Scientist: The target is the X8 domain-containing protein from Magnoliopsida.
Target sequence: MAKLPALCLCLLIFSSKTWCIAKPSTDETALQNNIEYACPLVDCSKFLQPGCPCFEPDNRMNHASVAMNVFYQRNGRNKWNCDFNNSGLITLTDPSYGGCVFE
Starting binder, a 78-residue minibinder: SKEELKELKEMREVFQKLEEVYQNSEEITEETDEEFQKLSKEFQELLKKSTSPKITQPMESMFNNLKKALEERKALSQ

Predicted starting complex, target first:
Amino acid sequence: MAKLPALCLCLLIFSSKTWCIAKPSTDETALQNNIEYACPLVDCSKFLQPGCPCFEPDNRMNHASVAMNVFYQRNGRNKWNCDFNNSGLITLTDPSYGGCVFE
Amino acid sequence: SKEELKELKEMREVFQKLEEVYQNSEEITEETDEEFQKLSKEFQELLKKSTSPKITQPMESMFNNLKKALEERKALSQ
Repeated sequence: MAKLPALCLCLLIFSSKTWCIAKPSTDETALQNNIEYACPLVDCSKFLQPGCPCFEPDNRMNHASVAMNVFYQRNGRNKWNCDFNNSGLITLTDPSYGGCVFE
Repeated sequence: SKEELKELKEMREVFQKLEEVYQNSEEITEETDEEFQKLSKEFQELLKKSTSPKITQPMESMFNNLKKALEERKALSQ
């Protein structure tokens, strides 16, 4: 049985939600490819249209990250579902911004 | 395109079966390994049939990561 400090750390790790976003270094072509891969599978028309909270900022880094995360969440948060040709970054920090709440 | 979407969904279906084999197996048995190899062969055949790198490249990368995770689990169980 873990002592209280070790148990607290284990509970934080196991209970912590993770998100999938694009690495900051991902180029525009890779970001567009990620969008074109994920969006048909998760139907981005439901959350990535002008007027939707997560559409802004209107750039590929944001759009790819939102779509990649929806794909990751709906496929059980397995680490390989955030791979995207090695362009995905798993984060423990909620990436939500402004009115955009990441799933 | 409509053809690319069909390929993507078909590959996703097989990959989901691979995920289920991995997730449902705390220990890798001979039966589990045989099923994983069978599904891997099916998945690799789908990759070979596709002419769309935008689909096959992320799928192959994701598949290699799953295989690596399986191999790591096997090493830890020895």
Every structure and every binding outcome we discuss is a computed prediction, not a measurement.

Scientist: Start with isoleucine in place of Glu27. That residue sits in a binder loop and has no steady contact with the target. Would you expect the substitution to help the binder engage?

Colleague: No, it is predicted to hinder engagement, by a plain margin, so the starting design remains the incumbent. Ile27 doesn't touch the target either, so the contacts don't explain the drop.

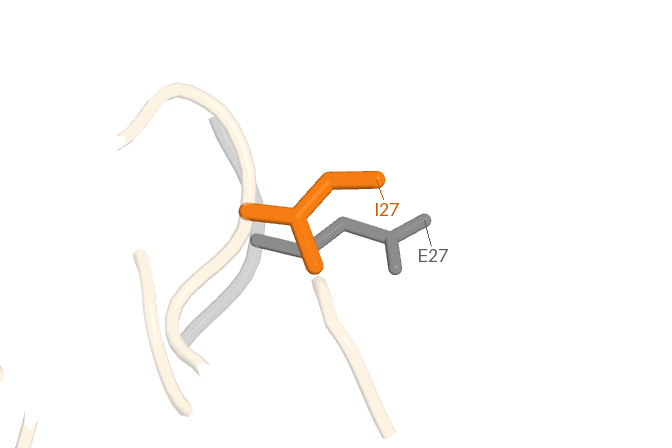
Isoleucine in place of Glu27 on the binder, with no target residue close enough to be drawn. Here and below, any dashes link polar atoms that lie close in one sampled model; the text goes by what most predictions agree on, which may be fewer bonds.

Scientist: Next, three substitutions on the binder's helix 3: histidine in place of Pro58, alanine in place of Met62 and tyrosine in place of Leu66. Pro58 packs against the target's Tyr37 and Asn85, while Met62 and Leu66 both pack on its Trp80. Does the binder then bind more or less avidly?

Colleague: Far less avidly, by prediction, and the incumbent stays. The model settles on no trustworthy pose, so there are no new contacts to read. Alanine's small side chain probably gives up some contact with Trp80, but the three changes can't be judged separately.

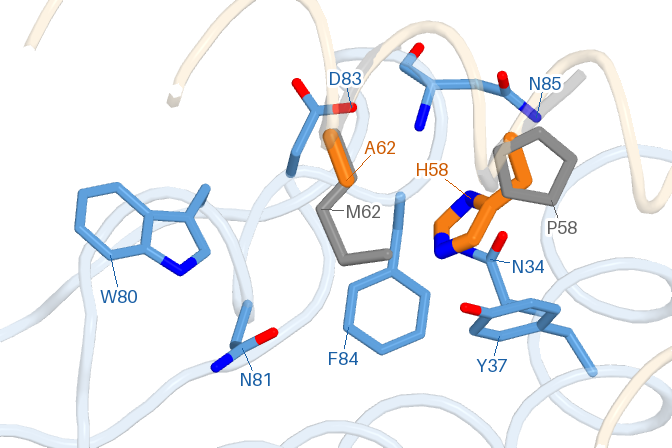
Histidine in place of Pro58 and alanine in place of Met62, laid onto the earlier design's pose, with target residues Asn34, Tyr37, Trp80, Asn81, Asp83, Phe84 and Asn85.

Scientist: Now a single change, glutamine in place of Lys54. This helix 3 lysine forms a salt bridge with the target's Glu36. My supervisor wants it checked: is this version a better binder than the incumbent?

Colleague: No, it is predicted to be a much poorer one, and the incumbent is kept. Again no reliable pose emerges. Glutamine is polar but uncharged, so it can't form the salt bridge with Glu36, which is the likely reason.

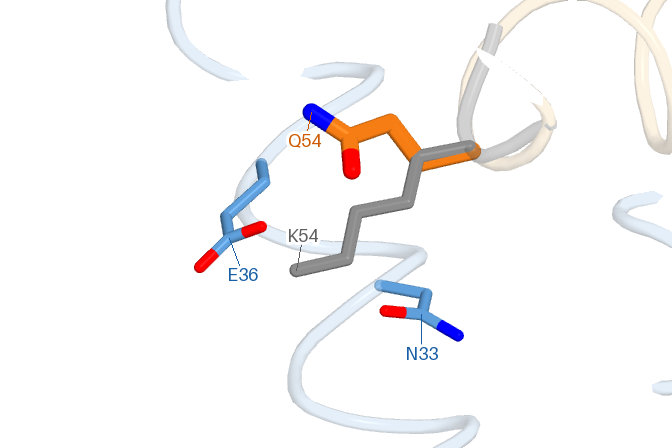
Glutamine in place of Lys54, laid onto the earlier design's pose, with target residues Asn33 and Glu36.

Scientist: The next candidate combines histidine in place of Arg12, serine in place of Glu19 and glutamine in place of Met59. On helix 1, Arg12 packs on the target's Leu41 and Phe71 and hydrogen-bonds to Asn75. Glu19 hydrogen-bonds to Trp80 and Asn81 and packs on Trp80. On helix 3, Met59 packs on Tyr37. Before it goes on the order sheet, does it hurt binding?

Colleague: No, it is predicted to help, and this candidate becomes the incumbent. His12 keeps all of Arg12's contacts. Ser19 keeps only the hydrogen bond to Trp80, and Gln59 adds a hydrogen bond to Tyr37 while still packing there. Met62 also gains contact with Phe71. The added polar contact may contribute, but the gain belongs to the trio.

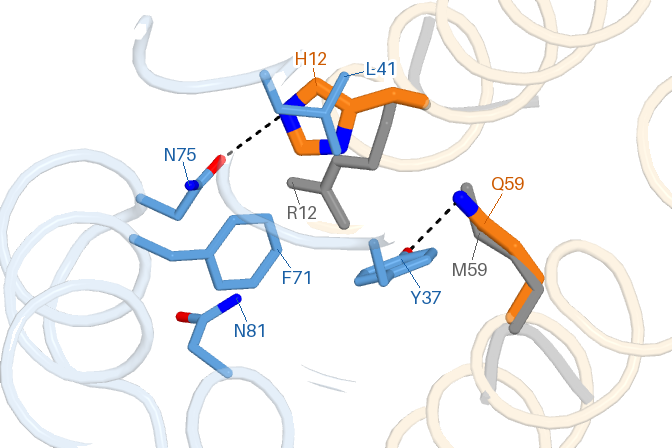
Histidine in place of Arg12 and glutamine in place of Met59, with target residues Tyr37, Leu41, Phe71, Asn75 and Asn81.

Scientist: From that design, take tyrosine in place of Leu8, isoleucine in place of Lys54 and proline in place of Ala69. Leu8, on helix 1, packs on the target's Tyr37, Pro40 and Leu41. Lys54 holds the salt bridge with Glu36, and Ala69, on helix 3, packs on Trp80. Where does this candidate land relative to the incumbent?

Colleague: Far below it, by prediction, so nothing is carried forward. No dependable pose comes out. Isoleucine has no charge to pair with Glu36, and proline tends to disrupt a helix. Either could matter, and the candidate doesn't tell them apart.

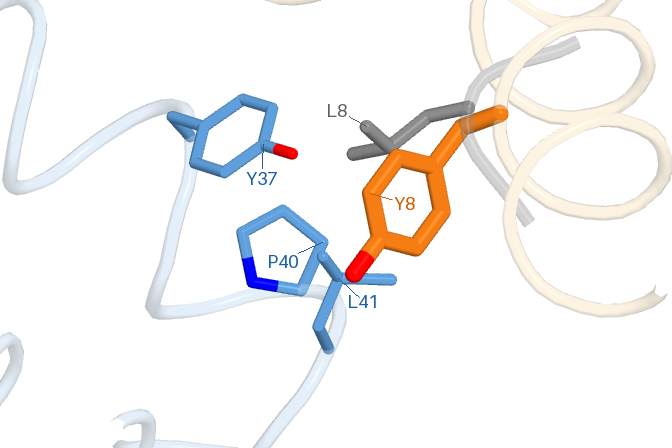
Tyrosine in place of Leu8, laid onto the earlier design's pose, with target residues Tyr37, Pro40 and Leu41.

Scientist: Back to position 58, with isoleucine in place of Pro58, which packs on the target's Tyr37 and Asn85. Would you expect that to help?

Colleague: Yes, the prediction is better binding, and Ile58 joins the incumbent. It packs on Asn33, Tyr37 and Phe84, giving up Asn85. Met62 shifts as well: it leaves Trp80, packs on Tyr37 and Asp83, and its backbone hydrogen-bonds to Asp83. A likely reason is that a greasy side chain suits the aromatic surfaces of Tyr37 and Phe84.

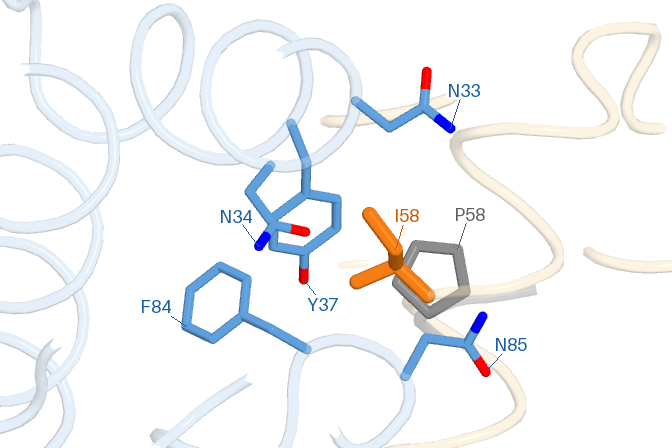
Isoleucine in place of Pro58, with target residues Asn33, Asn34, Tyr37, Phe84 and Asn85.

Scientist: Now isoleucine in place of Lys9, leucine in place of Met62 and tryptophan in place of Leu66. Lys9, on helix 1, only grazes the target's Pro40 and Leu41. Met62 packs on Tyr37, Phe71, Asp83 and Phe84, with its backbone hydrogen bond to Asp83, and Leu66 packs on Trp80. Does the binder hold on more or less avidly?

Colleague: Much less avidly, it is predicted, and the incumbent stands. Ile9 loses its light contact. Leu62 keeps Tyr37 but swaps the rest for Trp80 and Asn81, and Trp66 still packs on Trp80. The loss of Met62's contacts with Phe71 and Phe84 may be part of it, though the three changes are tangled together.

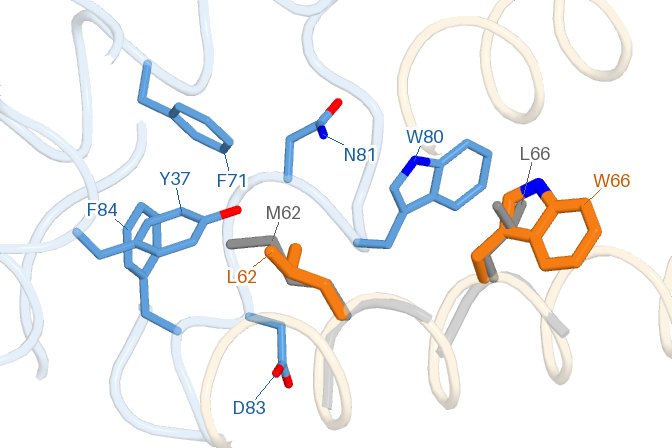
Leucine in place of Met62 and tryptophan in place of Leu66, with target residues Tyr37, Phe71, Trp80, Asn81, Asp83 and Phe84.

Scientist: Another three: lysine in place of Phe15, threonine in place of Ser61 and isoleucine in place of Leu66. Phe15, on helix 1, packs on the target's Trp80, as does Leu66. Ser61, on helix 3, hydrogen-bonds to Asp83 and packs on Asn85. Is this version a better binder than the incumbent?

Colleague: No, it is predicted to be a poorer one, and the incumbent is unchanged. Lys15 leaves Trp80 and hydrogen-bonds to Tyr37. Thr61 hydrogen-bonds to Asn85 instead of Asp83, and Ile66 stays on Trp80. Met62 loses its contacts with Asp83. Trading an aromatic ring for a charged chain beside Trp80 is a plausible cause, but not an isolated one.

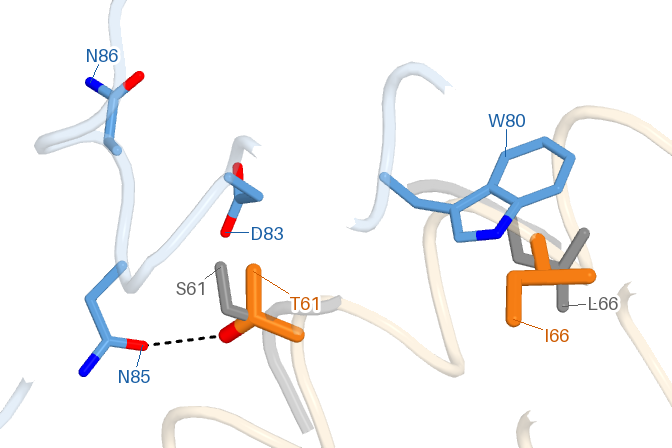
Threonine in place of Ser61 and isoleucine in place of Leu66, with target residues Trp80, Asp83, Asn85 and Asn86.

Scientist: Consider tryptophan in place of His12, methionine in place of Phe15 and arginine in place of Met62. His12 packs on the target's Leu41 and Phe71 and hydrogen-bonds to Asn75. Phe15 packs on Trp80, and Met62 packs on Tyr37, Phe71, Asp83 and Phe84. Would ordering it cost us binding?

Colleague: Yes, the predicted loss is large, and the incumbent holds. The model gives no pose worth interpreting. Arginine would put a charge where Met62 meets aromatic residues, which may be unfavorable, but the blame can't be divided among the three.

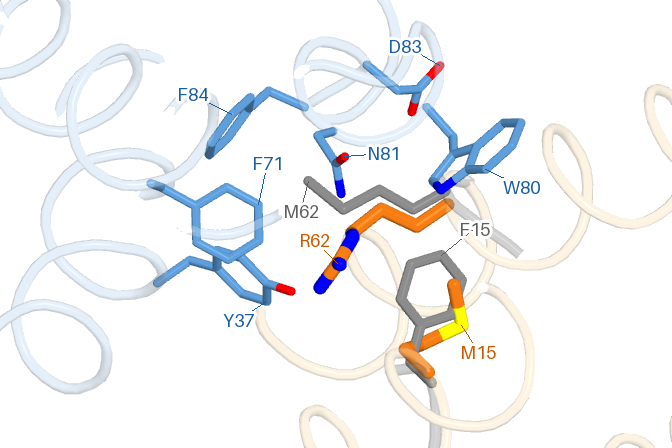
Arginine in place of Met62 and methionine in place of Phe15, laid onto the earlier design's pose, with target residues Tyr37, Phe71, Trp80, Asn81, Asp83 and Phe84.

Scientist: Then isoleucine in place of Leu5, tyrosine in place of His12 and glutamate in place of Gln57. Leu5, on helix 1, brushes the target's Pro40. His12 has the contacts just described, and Gln57, on helix 3, packs on Asn85. Where does this one land?

Colleague: On par with the incumbent, by prediction, so the incumbent stays. Ile5 packs more firmly on Pro40, and Tyr12 keeps His12's contacts while also packing on Asn75. Against that, Glu57 has only a slight touch on Asn85, and Gln16 loses a hydrogen bond to Asn75. Small gains and losses may simply cancel.

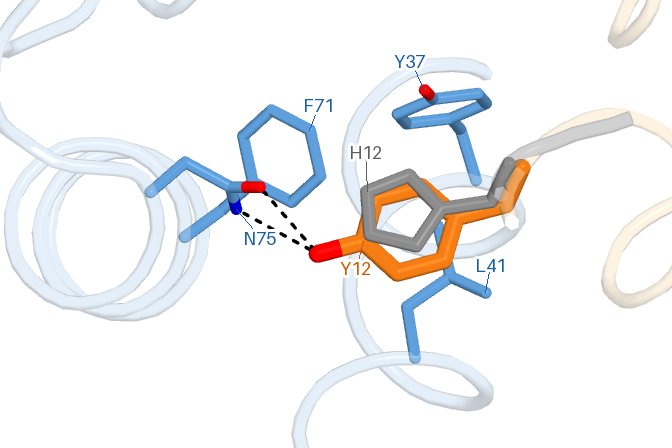
Tyrosine in place of His12, with target residues Tyr37, Leu41, Phe71 and Asn75.

Scientist: What about arginine in place of Lys9, which makes only light contact with the target's Pro40 and Leu41? Would you expect it to help?

Colleague: Engagement is predicted to be unaffected, and Lys9 stays. Arg9 makes the same light contacts, and Leu5 now packs on Pro40. One positive charge replaces another at the edge of the interface, so little change is unsurprising.

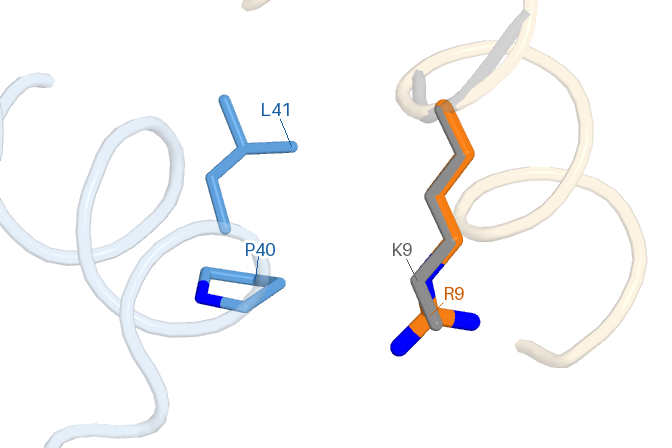
Arginine in place of Lys9, with target residues Pro40 and Leu41.

Scientist: Take alanine in place of Leu66 by itself. Leu66 packs on the target's Trp80. More avid or less?

Colleague: Less avid, by prediction, and Leu66 is retained. Ala66 still touches Trp80, but it is smaller and probably covers less of that ring. Met62 also loses its contacts with Asp83 and picks up Asn81.

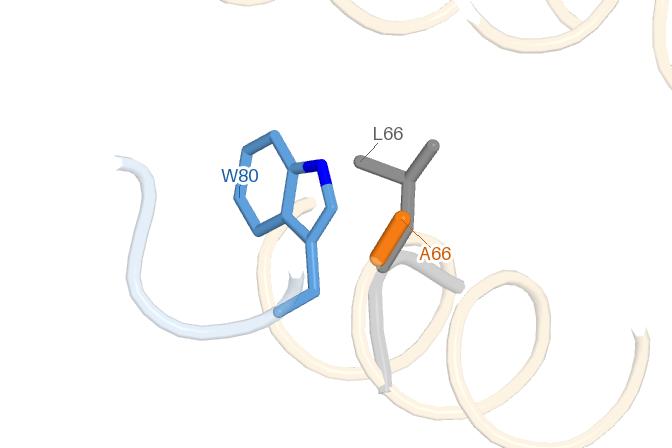
Alanine in place of Leu66, with target residue Trp80.

Scientist: Three on helix 1: isoleucine in place of Leu8, lysine in place of Ser19 and arginine in place of Tyr22. Leu8 packs on the target's Tyr37, Pro40 and Leu41. Ser19 hydrogen-bonds to Trp80 and packs on it, and Tyr22 packs on Trp80 too. Is the result a better binder than the incumbent?

Colleague: No, it is predicted to be far poorer, and the incumbent remains. Ile8 loses Pro40, and Lys19 packs on Trp80 but now hydrogen-bonds to the backbone of Asn75. Arg22 has no steady contact at all. Losing Tyr22's aromatic packing on Trp80 is a likely factor, though not a proven one.

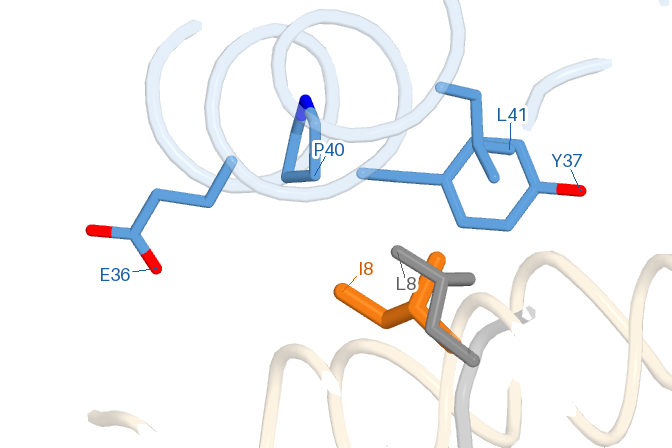
Isoleucine in place of Leu8, with target residues Glu36, Tyr37, Pro40 and Leu41.

Scientist: Now leucine in place of Gln59, which both hydrogen-bonds to the target's Tyr37 and packs on it. Does that hurt binding?

Colleague: No, it is predicted to be essentially neutral, and Gln59 stays. Leu59 loses the hydrogen bond but still packs on Tyr37. Its greasier side chain may make up for the lost polar contact.

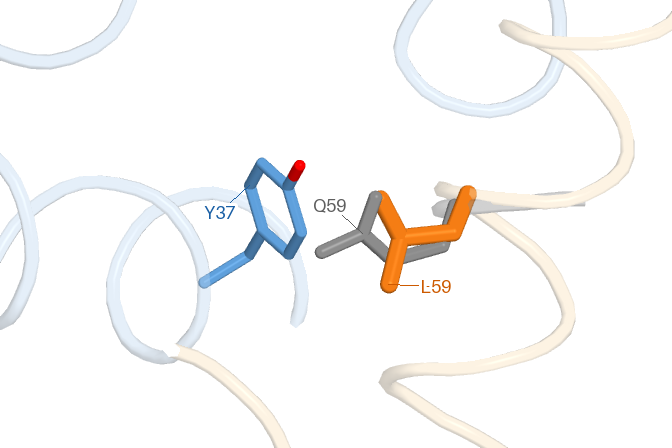
Leucine in place of Gln59, with target residue Tyr37.

Scientist: The next candidate has asparagine in place of Gln23, proline in place of Glu26 and histidine in place of Ile55. Gln23, on helix 1, hydrogen-bonds to the target's Asn78 and packs on it. Glu26, in a loop, touches nothing steadily, and Ile55, on helix 3, packs on Tyr37. Where does it land relative to the incumbent?

Colleague: Above it, by prediction, so all three substitutions are carried forward. Asn23 keeps the hydrogen bond to Asn78, and Ser19 gains one there. His55 still packs on Tyr37 and adds a hydrogen bond to the backbone of Glu36. Those extra polar contacts may explain the gain, but no single change can claim it.

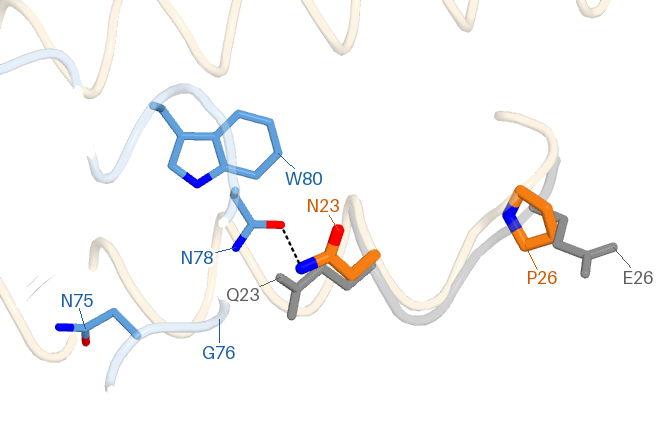
Asparagine in place of Gln23 and proline in place of Glu26, with target residues Asn75, Gly76, Asn78 and Trp80.

Scientist: Try asparagine in place of Ser25, isoleucine in place of Leu47 and lysine in place of Pro53. They lie in a loop, helix 2 and helix 3, and none touches the target steadily. Would you expect them to help?

Colleague: No, engagement is predicted to stay the same, and so does the incumbent. None of the new residues reaches the target, which fits the flat result.

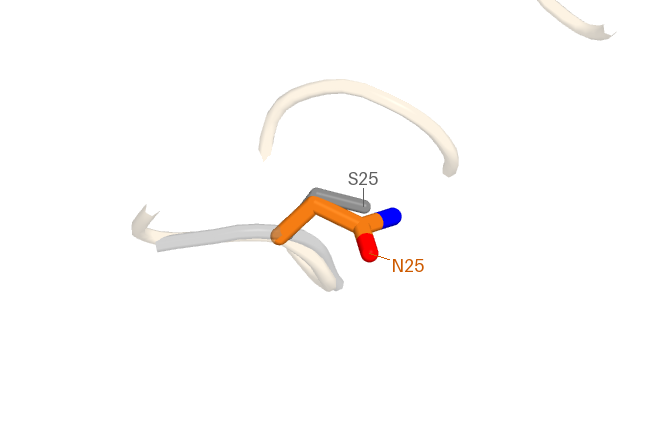
Asparagine in place of Ser25, with no target residue close enough to be drawn.

Scientist: Next, valine in place of Asp33, alanine in place of Glu34 and alanine in place of Leu66. The first two are on helix 2, away from the target, and Leu66 packs on Trp80. Is binding more or less avid?

Colleague: Less avid, it is predicted, and the incumbent is kept. Ala66 still touches Trp80, while Gln16, Ser19 and Ser61 each lose a contact with the target. The smaller side chain at 66 is the likely culprit, since alanine there was also predicted to be worse on its own.

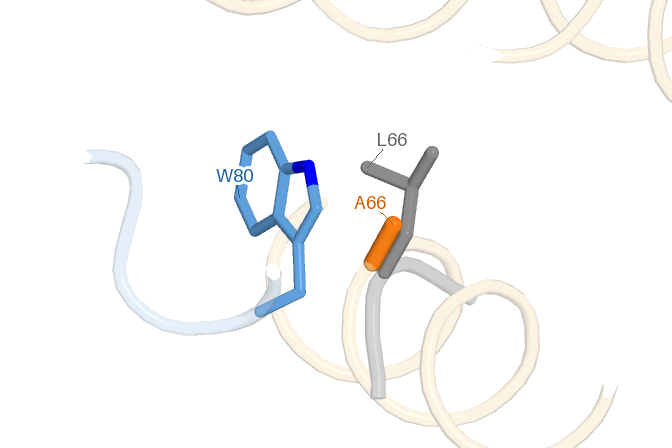
Alanine in place of Leu66 in the candidate that also changes Asp33 and Glu34, with target residue Trp80.

Scientist: Then alanine in place of Glu20, isoleucine in place of Glu27 and alanine in place of Ser50. Glu20 is on helix 1 and the others are in loops, all without steady target contact. Is this a better binder than the incumbent?

Colleague: No, the two are predicted to be on par, and the incumbent stays. The new residues make no contact, although Gln16 stops packing on Asn75 and Met62 on Asp83. Ile27 looked harmful alone in the starting design but not in this company, and the contacts don't say why.

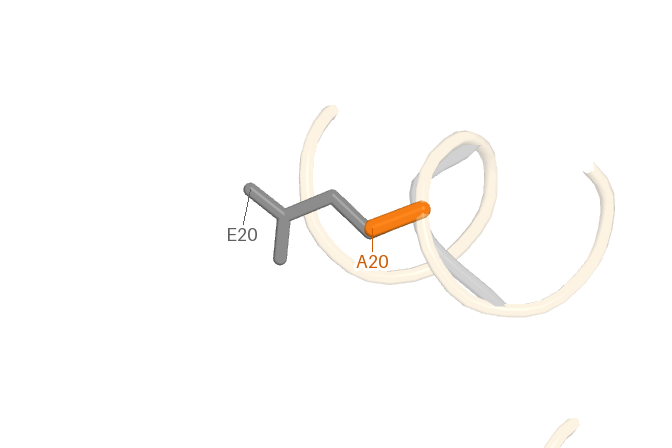
Alanine in place of Glu20, with no target residue close enough to be drawn.

Scientist: And valine in place of Asp33, alanine in place of Gln57 and arginine in place of Lys74? Asp33 and Lys74 are clear of the target, and Gln57 only brushes Asn85. Does this hurt binding?

Colleague: No, it is predicted to be neutral, and the incumbent is unchanged. Ala57 keeps the same faint touch on Asn85, and the other two still reach nothing. Changes this far out on the edge probably have little to act on.

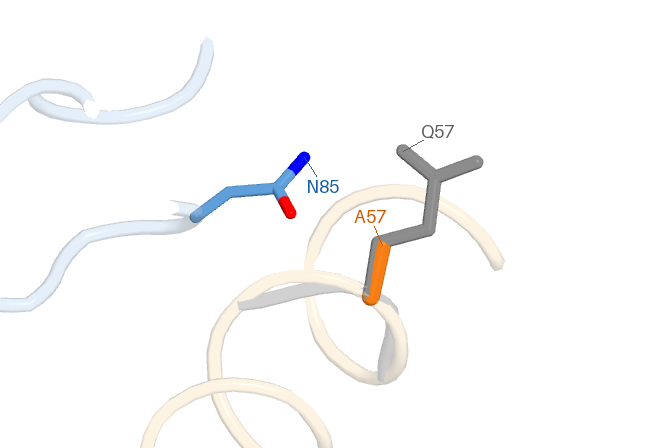
Alanine in place of Gln57, with target residue Asn85.

Scientist: Which design is the overall best?

Colleague: The one with Asn23, Pro26 and His55 added to His12, Ser19, Ile58 and Gln59. It is predicted to bind far better than the start, with a confident interface.
Final binder: SKEELKELKEMHEVFQKLSEVYNNSPEITEETDEEFQKLSKEFQELLKKSTSPKHTQIQESMFNNLKKALEERKALSQ

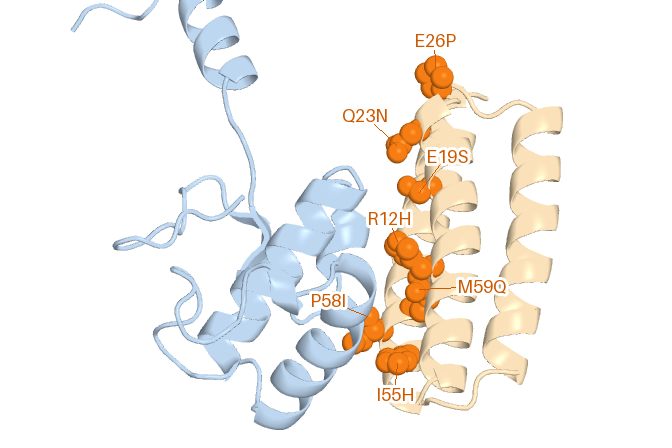
The whole final complex, with the target in pale blue, the binder in pale orange and the side chains that differ from the start as orange spheres.

Scientist: So what does this target want from a binder?

Colleague: The predictions favor four things.

First, greasy and aromatic cover for the target's Trp80. Phe15, Tyr22, Leu66 and Ala69 supply it. Leucine at 66 has the firmest support, because alanine alone is worse there, and the candidates carrying isoleucine, tyrosine or tryptophan also fall short. Charged residues at 15 and 22 appear only in losing combinations, so avoiding them is sensible but less certain.

Second, a positive charge at 54 to meet Glu36. Glutamine alone is predicted to cost a great deal, and isoleucine appears in another heavy loss.

Third, a greasy surface for Tyr37 and its neighbors. Isoleucine at 58 beats proline on its own. Leu8 and Met62 look worth keeping, since every candidate that changes either one does worse, though always alongside other changes. Position 59 is more forgiving: glutamine and leucine come out level.

Fourth, polar partners for the asparagines and for the backbone of Glu36. Ser19, Asn23 and His55 fill that role, but their support comes from grouped changes. Position 12 accepts histidine or tyrosine, both of which keep the hydrogen bond to Asn75.

Away from the interface, most substitutions change little, so effort there is predicted to buy little. Isoleucine at 27 is the caution: a residue that touches nothing can still come out worse.